# A nanobody against a putative viral tail protein

A phenylalanine on a loop is the landmark of this site, with several side chains of the starting nanobody gathered around its ring. The target is a putative tail protein from a viral metagenome, possibly a single domain of it.

Target sequence: MNFSKYINLLYKNLGRDFNGVDCFGLLYLIFREERNIVLPDYTELKYSKEWYKHQENHIINNINDSWIRVSKPYKTYDAIIFYNFGRVSSFIANHIGMYIGDNKFIHIMENTTSRVNNLDSYWVSKLYGTIRYKEVS

Starting nanobody: QVQLVESGGGLVQAGGSLRLSCAASGFTFDWYAMAWYRQAPGKEREWVAAIAPWEGIAKYADSVKGRFTISRDNAKNTVYLQMNSLKPEDTAVYYCYVQKTGEYWGQGTQVTVSA

Co-folded model of the target and the binder:
């Protein structure tokens, strides 16, 4: 599986296509293009800007039963959820990326472009949990 | 209705150990990070430790590293705080904590460490 066309995409809040994506928008785009699965896009939900600073655990609160919790070994397309350790008042999951094999994941952060990182000790230290989309048969 | 109920507090001599428990209900416990905070008289609540929901990664305040261990049992919907080598400055009310649609706190359990 080659993810090169998803590298260097521009960050766009609520972006869901090749013109720009946010952290969830990258997963949405890849699932649509590679899996023919249209995830809930959440652009219709009303929530505050920077919701994670207001103690709303929005990512976790909105995971439906189409996803299961998983542990290693991870599979390609697993969603990897992170949170900001060291913030004593916040334990909110605030970032999401996608496992792409070989201990690597693809993701995008605000004010950057999409890229691949190794799941090294730095990223593992921020790990909230990993989820897998249920196959429909 | 999120409920967090702490237990296991008490009086202990310096150098001693206690194990706190927090029984959780009213939410899908396995999906949420859990934390312990503490509050000494006249001070603000301070974070002590946190644990991720199913990957089990734990983090600690510098003041308790190497002495305290946070753990969880998802089958029992319970989070624990094992406190070893206790010092008088560990004296506080200890609170269990979760963030869901806001902040949720237990009622707290008193830990008193005598010199």
């Amino acid at each position: 599986m080659n993810f090169s066309k998803y590298i260097n995409l521009l960050y766009k809040n609520l972006g869901r296509d090749f013109n720009g994506v946010d952290c969830f928008g990258l997963l949405y785009l890849i699932f649509r293009e590679e899996r023919n699965i249209v995830l809930p896009d959440y652009t219709e939900l009303k929530y505050s800007k920077e919701w994670y600073k207001h103690q709303e655990n929005h990512i976790i609160n909105n995971i439906n039963d189409s996803w299961i919790r998983v542990s290693k070994p991870y599979k390609t397309y697993d969603a990897i959820i992170f949170y900001n350790f060291g913030r004593v008042s916040s334990f909110i999951a605030n970032h999401i990326g996608m496992y792409i094999g070989d201990n690597k994941f693809i993701h995008i952060m605000e004010n950057t472009t999409s890229r691949v990182n190794n799941l090294d000790s730095y990223w593992v230290s921020k790990l909230y949990g990993t989820i897998r989309y249920k196959e429909v048969s | 209705q999120v409920q967090l109920v702490e237990s296991g507090g008490g009086l202990v001599q310096a150098g001693g150990s206690l194990r706190l428990s927090c029984a959780a209900s009213g939410f899908t416990f396995d999906w949420y990070a859990m934390a312990w905070y503490r509050q000494a008289p006249g001070k603000e609540r301070e974070w002590v430790a946190a644990i991720a929901p199913w990957e089990g990664i734990a983090k600690y305040a510098d003041s308790v590293k190497g002495r305290f261990t946070i753990s969880r049992d998802n089958a029992k919907n319970t989070v624990y705080l094992q406190m070893n080598s206790l010092k008088p400055e560990d004296t506080a009310v200890y609170y269990c904590y979760v963030q869901k649609t806001g902040e949720y706190w237990g009622q707290g359990t008193q830990v008193t460490v005598s010199a």

That phenylalanine is target F91. Elsewhere, the binder's CDR1 and CDR2 loops meet target Y128, and CDR3 runs along target Q55 and N57. Numbering is sequential along each chain rather than by an antibody scheme. All structures and binding effects here come from computation, not measurement. Each round makes swaps in the parent, the best design so far.

## 1. Positions 32 and 100

The binder swaps are Y to H at position 32 and K to N at position 100. Y32 rests on target N57 and I60 and hydrogen-bonds to target N61, while the K100 backbone bonds to both asparagines. Here the pair sharply lowers predicted binding. No reliable complex emerges, leaving the cause open.

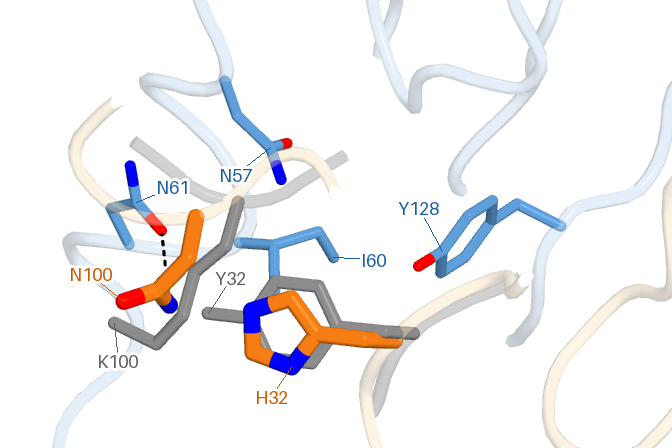
Y to H at position 32 and K to N at position 100, with old side chains gray, new ones orange, and target N57, I60 and N61 blue. These views use one predicted model apiece and draw its polar contacts as dashes; the description keeps to bonds found in a majority of the models.

## 2. Positions 53 and 102

This round tries P to I at position 53 and G to E at position 102. The proline lies against target Y128, and the glycine pairs backbones with target Q55. The change greatly decreases computed affinity. The binder cannot be placed with confidence; perhaps one or both old residues help set loop shape.

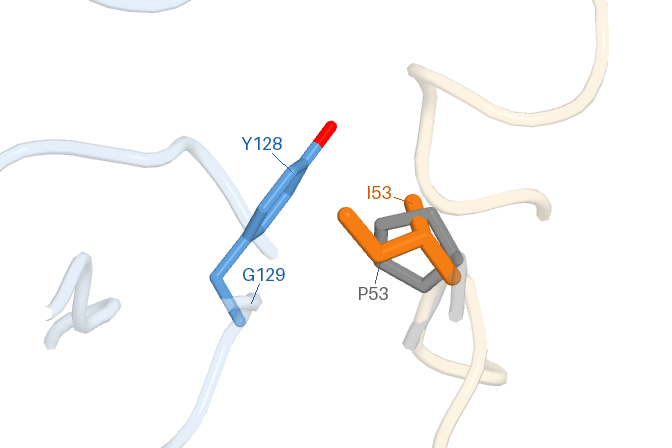
P to I at position 53, beside target Y128 and G129.

## 3. Positions 52 and 54

CDR2 takes A to Y at position 52 and W to Y at position 54. A52 only grazes target Y83, L127 and Y128. W54 covers target R69 and G129 through I131, and hydrogen-bonds to the target backbone. In silico, these swaps should raise affinity, and both enter the parent.

Y52 nestles among target Y83, F91 and Y128 and bonds to the backbone of target S90, while Y54 finds no lasting partner. Filling that aromatic cluster plausibly outweighs the lost tryptophan contacts, though neither swap is tested alone.

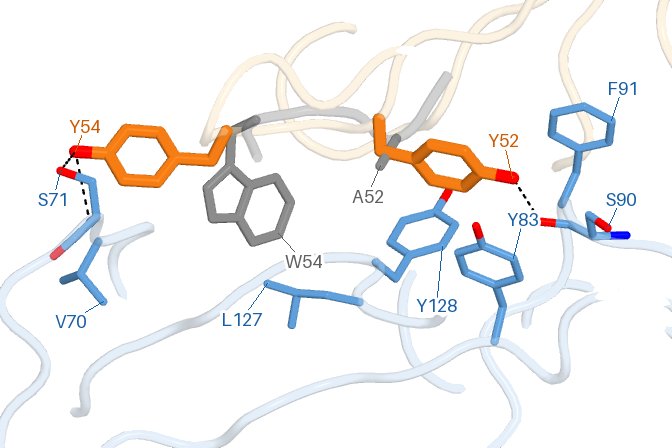
A to Y at position 52 and W to Y at position 54, with target V70, Y83, S90, F91 and Y128.

## 4. Positions 30 and 52

Next come D to F at position 30, whose backbone bonds to target R69, and Y to K at position 52, in the aromatic cluster. As modelled, the variant looks like a far worse binder than the parent. Its placement is uncertain, but burying a charge among rings could be costly.

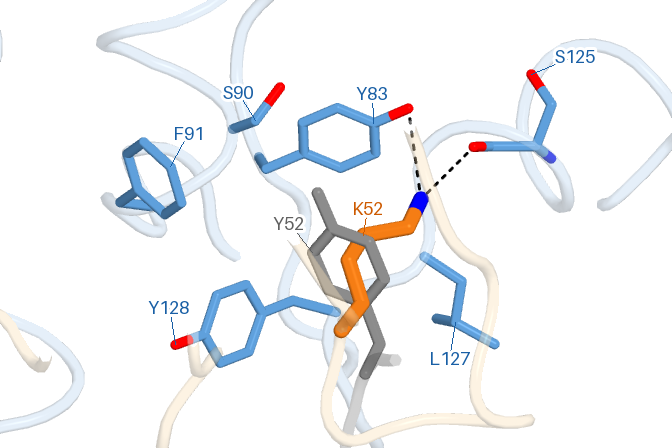
Y to K at position 52, among target Y83, F91 and Y128.

## 5. Positions 32 and 97

The swaps are Y to D at position 32, which meets target I60 and N61, and Y to V at position 97, which leans on target F91. The variant loses a great deal of predicted affinity. It has no dependable pose, possibly because two separate patches each lose a ring.

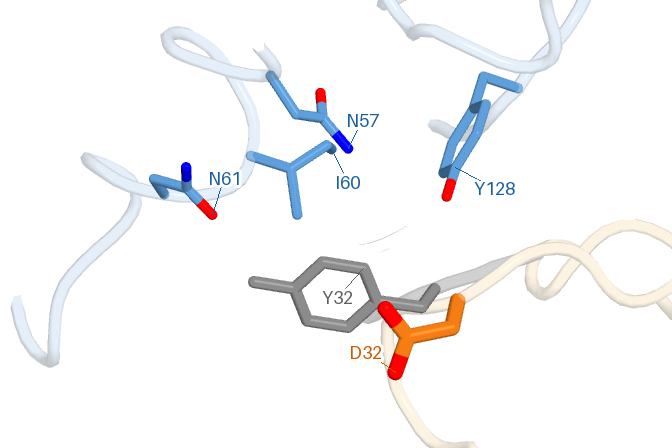
Y to D at position 32, near target I60 and N61.

## 6. Positions 52 and 101

Y to D at position 52, facing the target's aromatic cluster, accompanies T to V at position 101, which brushes target E56 and N61. Here computed binding falls steeply. No new contacts can be trusted, though a carboxylate would probably be poorly solvated among the rings.

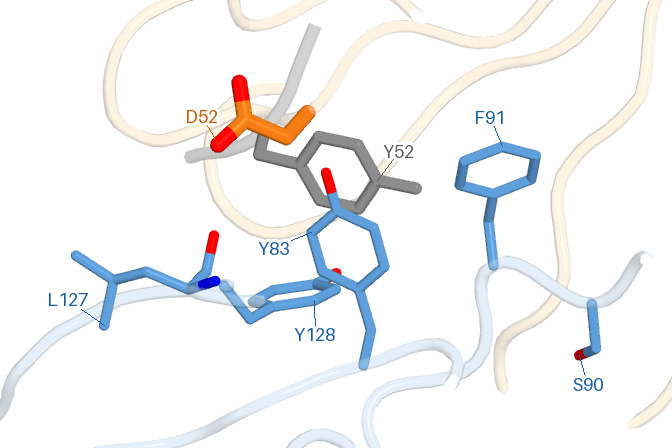
Y to D at position 52, with target Y83, F91 and Y128.

## 7. Positions 32 and 97

This round makes Y to F at position 32, beside target I60 and N61, and Y to A at position 97, against target F91. The change strongly decreases expected affinity. No convincing complex forms. Phenylalanine lacks a hydroxyl for hydrogen bonding and alanine offers little packing, so either could contribute.

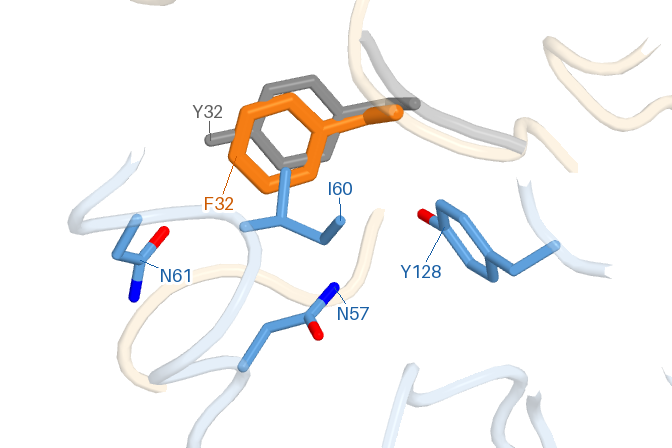
Y to F at position 32, facing target I60 and N61.

## 8. Positions 30 and 32

CDR1 receives D to E at position 30 and Y to T at position 32. The aspartate's backbone bonds to target R69, and the tyrosine contacts target I60 and N61. In silico, the pair should lower affinity severely. The pose is unresolved, although threonine may be too short to stand in for tyrosine.

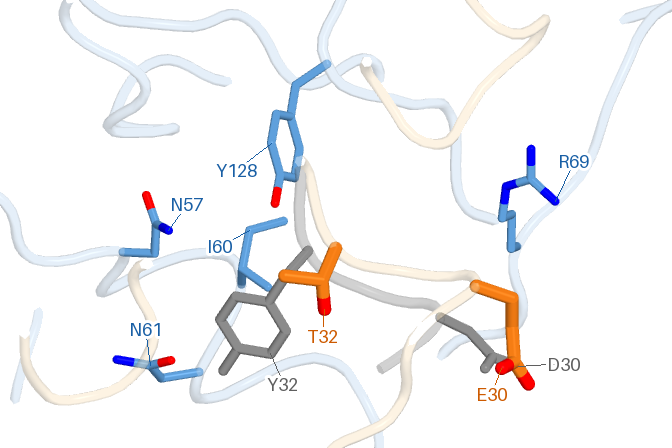
D to E at position 30 and Y to T at position 32, with target I60, N61 and R69.

## 9. Positions 33 and 55

The swaps are A to V at position 33, tucked against target Y128, and E to D at position 55, which touches target S71 and bonds to the backbone of target K72. The modelled variant looks like a much poorer binder than the parent.

V33 keeps target Y128 and adds target F91, and D55 bonds to target S71. Binder Q99, however, loses its packing on target F91 and its bond to target Q55, suggesting that valine crowds the centre.

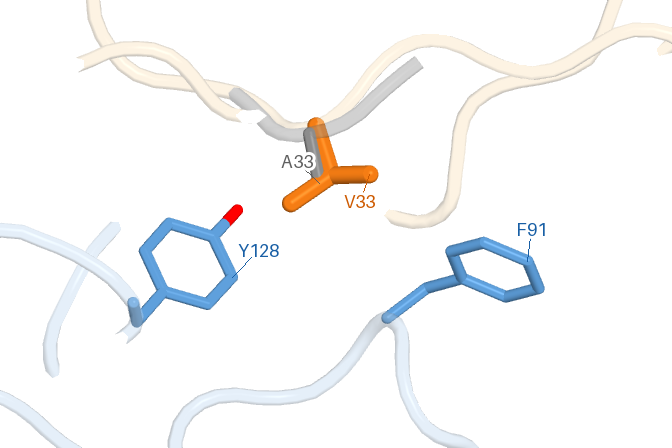
A to V at position 33, by target F91 and Y128.

## 10. Positions 32 and 55

Y to N at position 32, next to target I60 and N61, joins E to D at position 55, next to target S71 and K72. The variant loses predicted affinity. N32 only skims the surface, while D55 touches and bonds to target S71. New hydrogen bonds from binder Q99 and K100 apparently fail to offset the lost contacts.

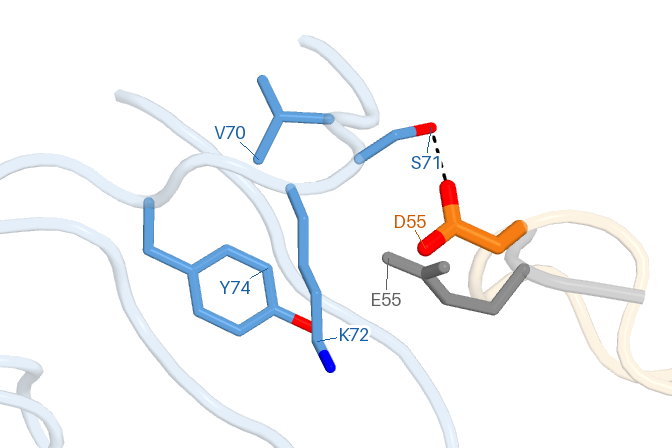
E to D at position 55, near target S71 and K72.

## 11. Positions 30 and 97

This round combines D to E at position 30, whose backbone bonds to target R69, with Y to V at position 97, on target F91. Here the pair lowers computed binding. E30 hardly reaches target R69, V97 has no consistent contact, and binder E55 and K59 lose hydrogen bonds. Poorer cover of target F91 is one likely cost.

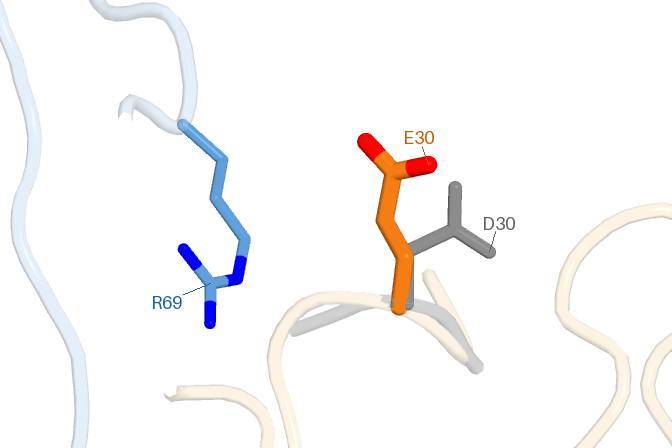
D to E at position 30, beside target R69.

## 12. Positions 32 and 54

The swaps are Y to R at position 32, which contacts target I60 and N61, and Y to S at position 54, which has no stable partner. The change greatly decreases predicted affinity.

R32 keeps both partners, and S54 touches target L127 and G129 and pairs backbones with target Y128. These contacts do not explain the drop, but binder Q99 and K100 lose their backbone bonds to target N57, hinting at a displaced CDR3.

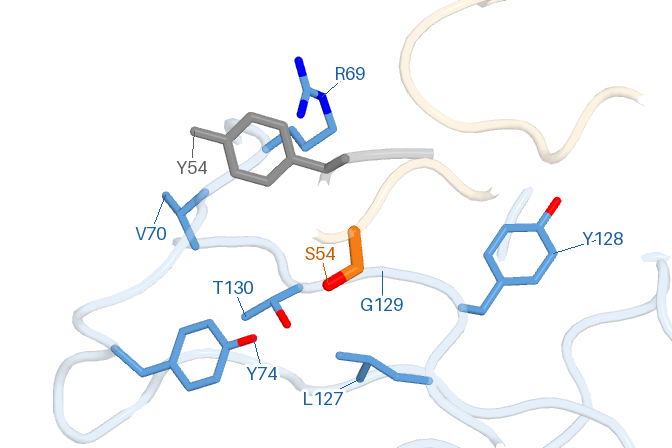
Y to S at position 54, with target L127, Y128 and G129.

## 13. Positions 31 and 101

W to F at position 31 comes with T to R at position 101. W31 lies on target I63, W67, I68, R69 and I131, and T101 lightly touches target E56 and N61. In silico, the pair should raise affinity, and both swaps join the parent.

F31 retains that mostly hydrophobic patch, apart from target W67. R101 rests against both of threonine's neighbours and forms a salt bridge with target E56. The charge pairing is a plausible source of the gain, though it is not isolated.

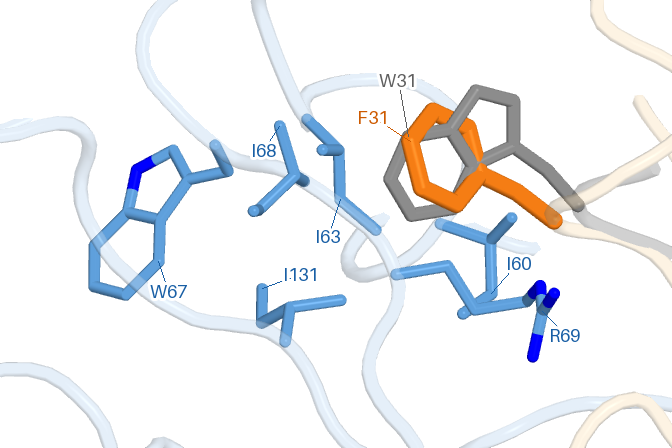
W to F at position 31, among target I63, W67, I68, R69 and I131.

## 14. Positions 33 and 53

A to G at position 33 and P to F at position 53 replace two residues lying against target Y128. The computed variant looks like a far weaker binder than the parent.

G33 keeps only its backbone bond. F53 spreads onto target R69, G129 and I131, but binder Y54 and E55 lose bonds to the target backbone. Extra bulk or looser loops may disturb the fit.

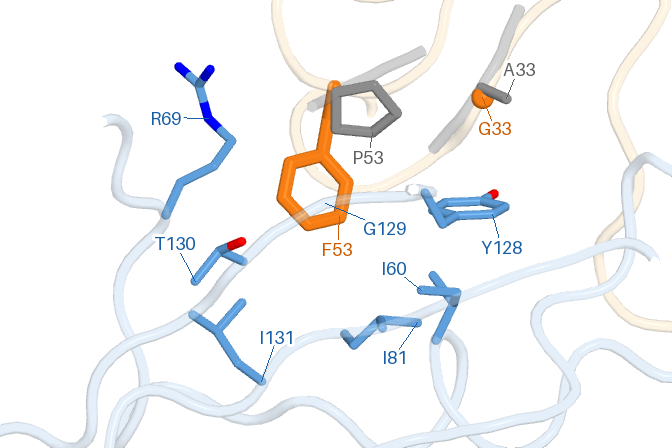
A to G at position 33 and P to F at position 53, with target R69, Y128, G129 and I131.

## 15. Positions 52 and 101

The swaps are Y to P at position 52, in the aromatic cluster, and R to S at position 101, paired with target E56. The variant loses much of its predicted affinity. P52 still meets target Y83 and Y128 but misses target S90 and F91, and S101 cannot form the salt bridge. Both losses may matter.

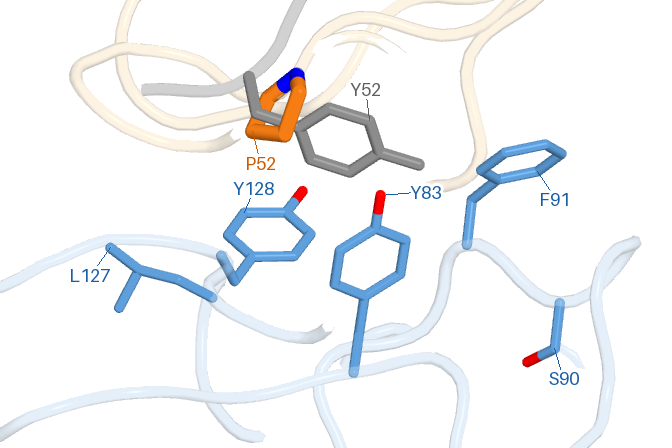
Y to P at position 52, near target Y83, S90, F91 and Y128.

## 16. Positions 32 and 33

CDR1 takes Y to N at position 32, against target I60 and N61, and A to E at position 33, against target Y128. Here modelled binding drops heavily. No trustworthy pose results; glutamate may be too large and polar for alanine's niche.

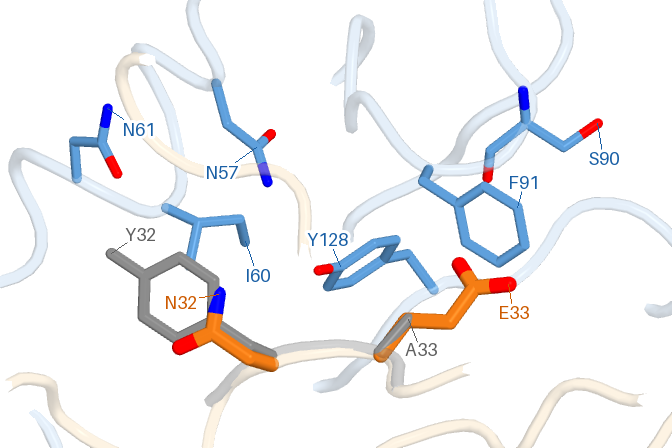
Y to N at position 32 and A to E at position 33, overlaid on the parent's pose near target I60, N61, F91 and Y128.

## 17. Positions 30 and 57

This round makes D to E at position 30, now just brushing target R69, and I to R at position 57, which has no persistent contact. The change increases predicted affinity, and both swaps are kept.

E30 lies against target R69. R57 touches target S125 and bonds to the backbone of target V124 and L127. Arginine's reach and hydrogen-bond donors suit exposed carbonyls, though either swap may help. Some packing is lost, including that of binder Y52 on target F91.

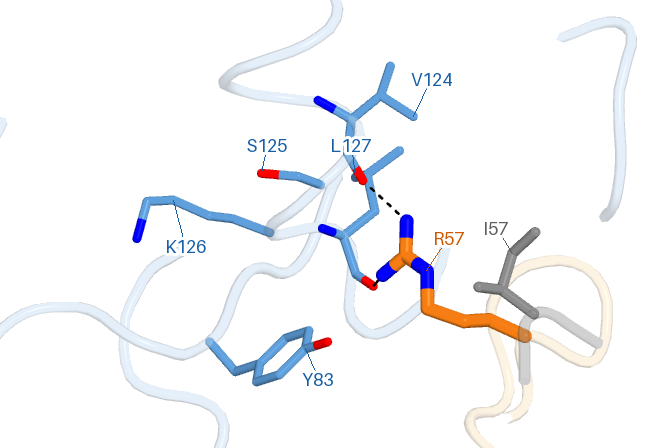
I to R at position 57, beside target V124, S125 and L127.

## What the target wants

The best design carries the swaps of rounds 3, 13 and 17 and is predicted to bind far better than the start.

Final nanobody: QVQLVESGGGLVQAGGSLRLSCAASGFTFEFYAMAWYRQAPGKEREWVAAIYPYEGRAKYADSVKGRFTISRDNAKNTVYLQMNSLKPEDTAVYYCYVQKRGEYWGQGTQVTVSA

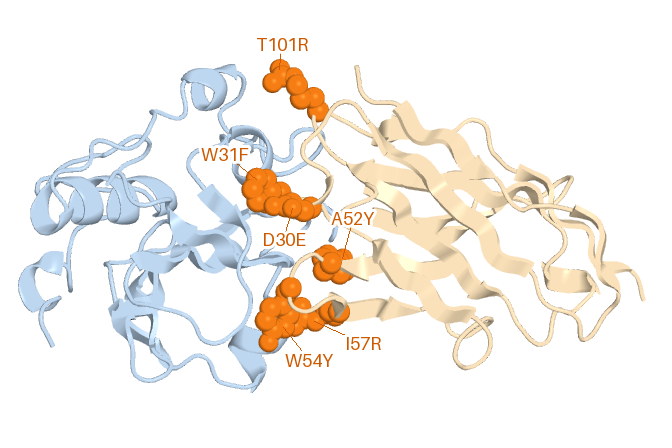
The final complex, with the target pale blue, the binder pale orange and the changed side chains as orange spheres.

Since swaps come in pairs, single-position preferences are inferences. The predictions favor an aromatic core: binder Y52 against target Y83 and Y128, with hydrogen bonding to target S90, and binder Y37 and Y97 around target F91. In CDR1, they favor a ring at position 31 for the hydrophobic patch and tyrosine at 32 for target I60 and N61. Compact A33 and P53 fit against target Y128.

At the edges, they favor long side chains: R101 for target E56, R57 for the backbone at target V124 and L127, and possibly E30 near target R69. Backbone bonds from binder positions 54, 99, 100 and 102, and the reach of E55 to target K72, appear worth preserving.

The predictions disfavor designs that put a charge or proline at binder position 52, shrink 55 or 97, resize 33, or replace Y32 or P53, even when new contacts appear.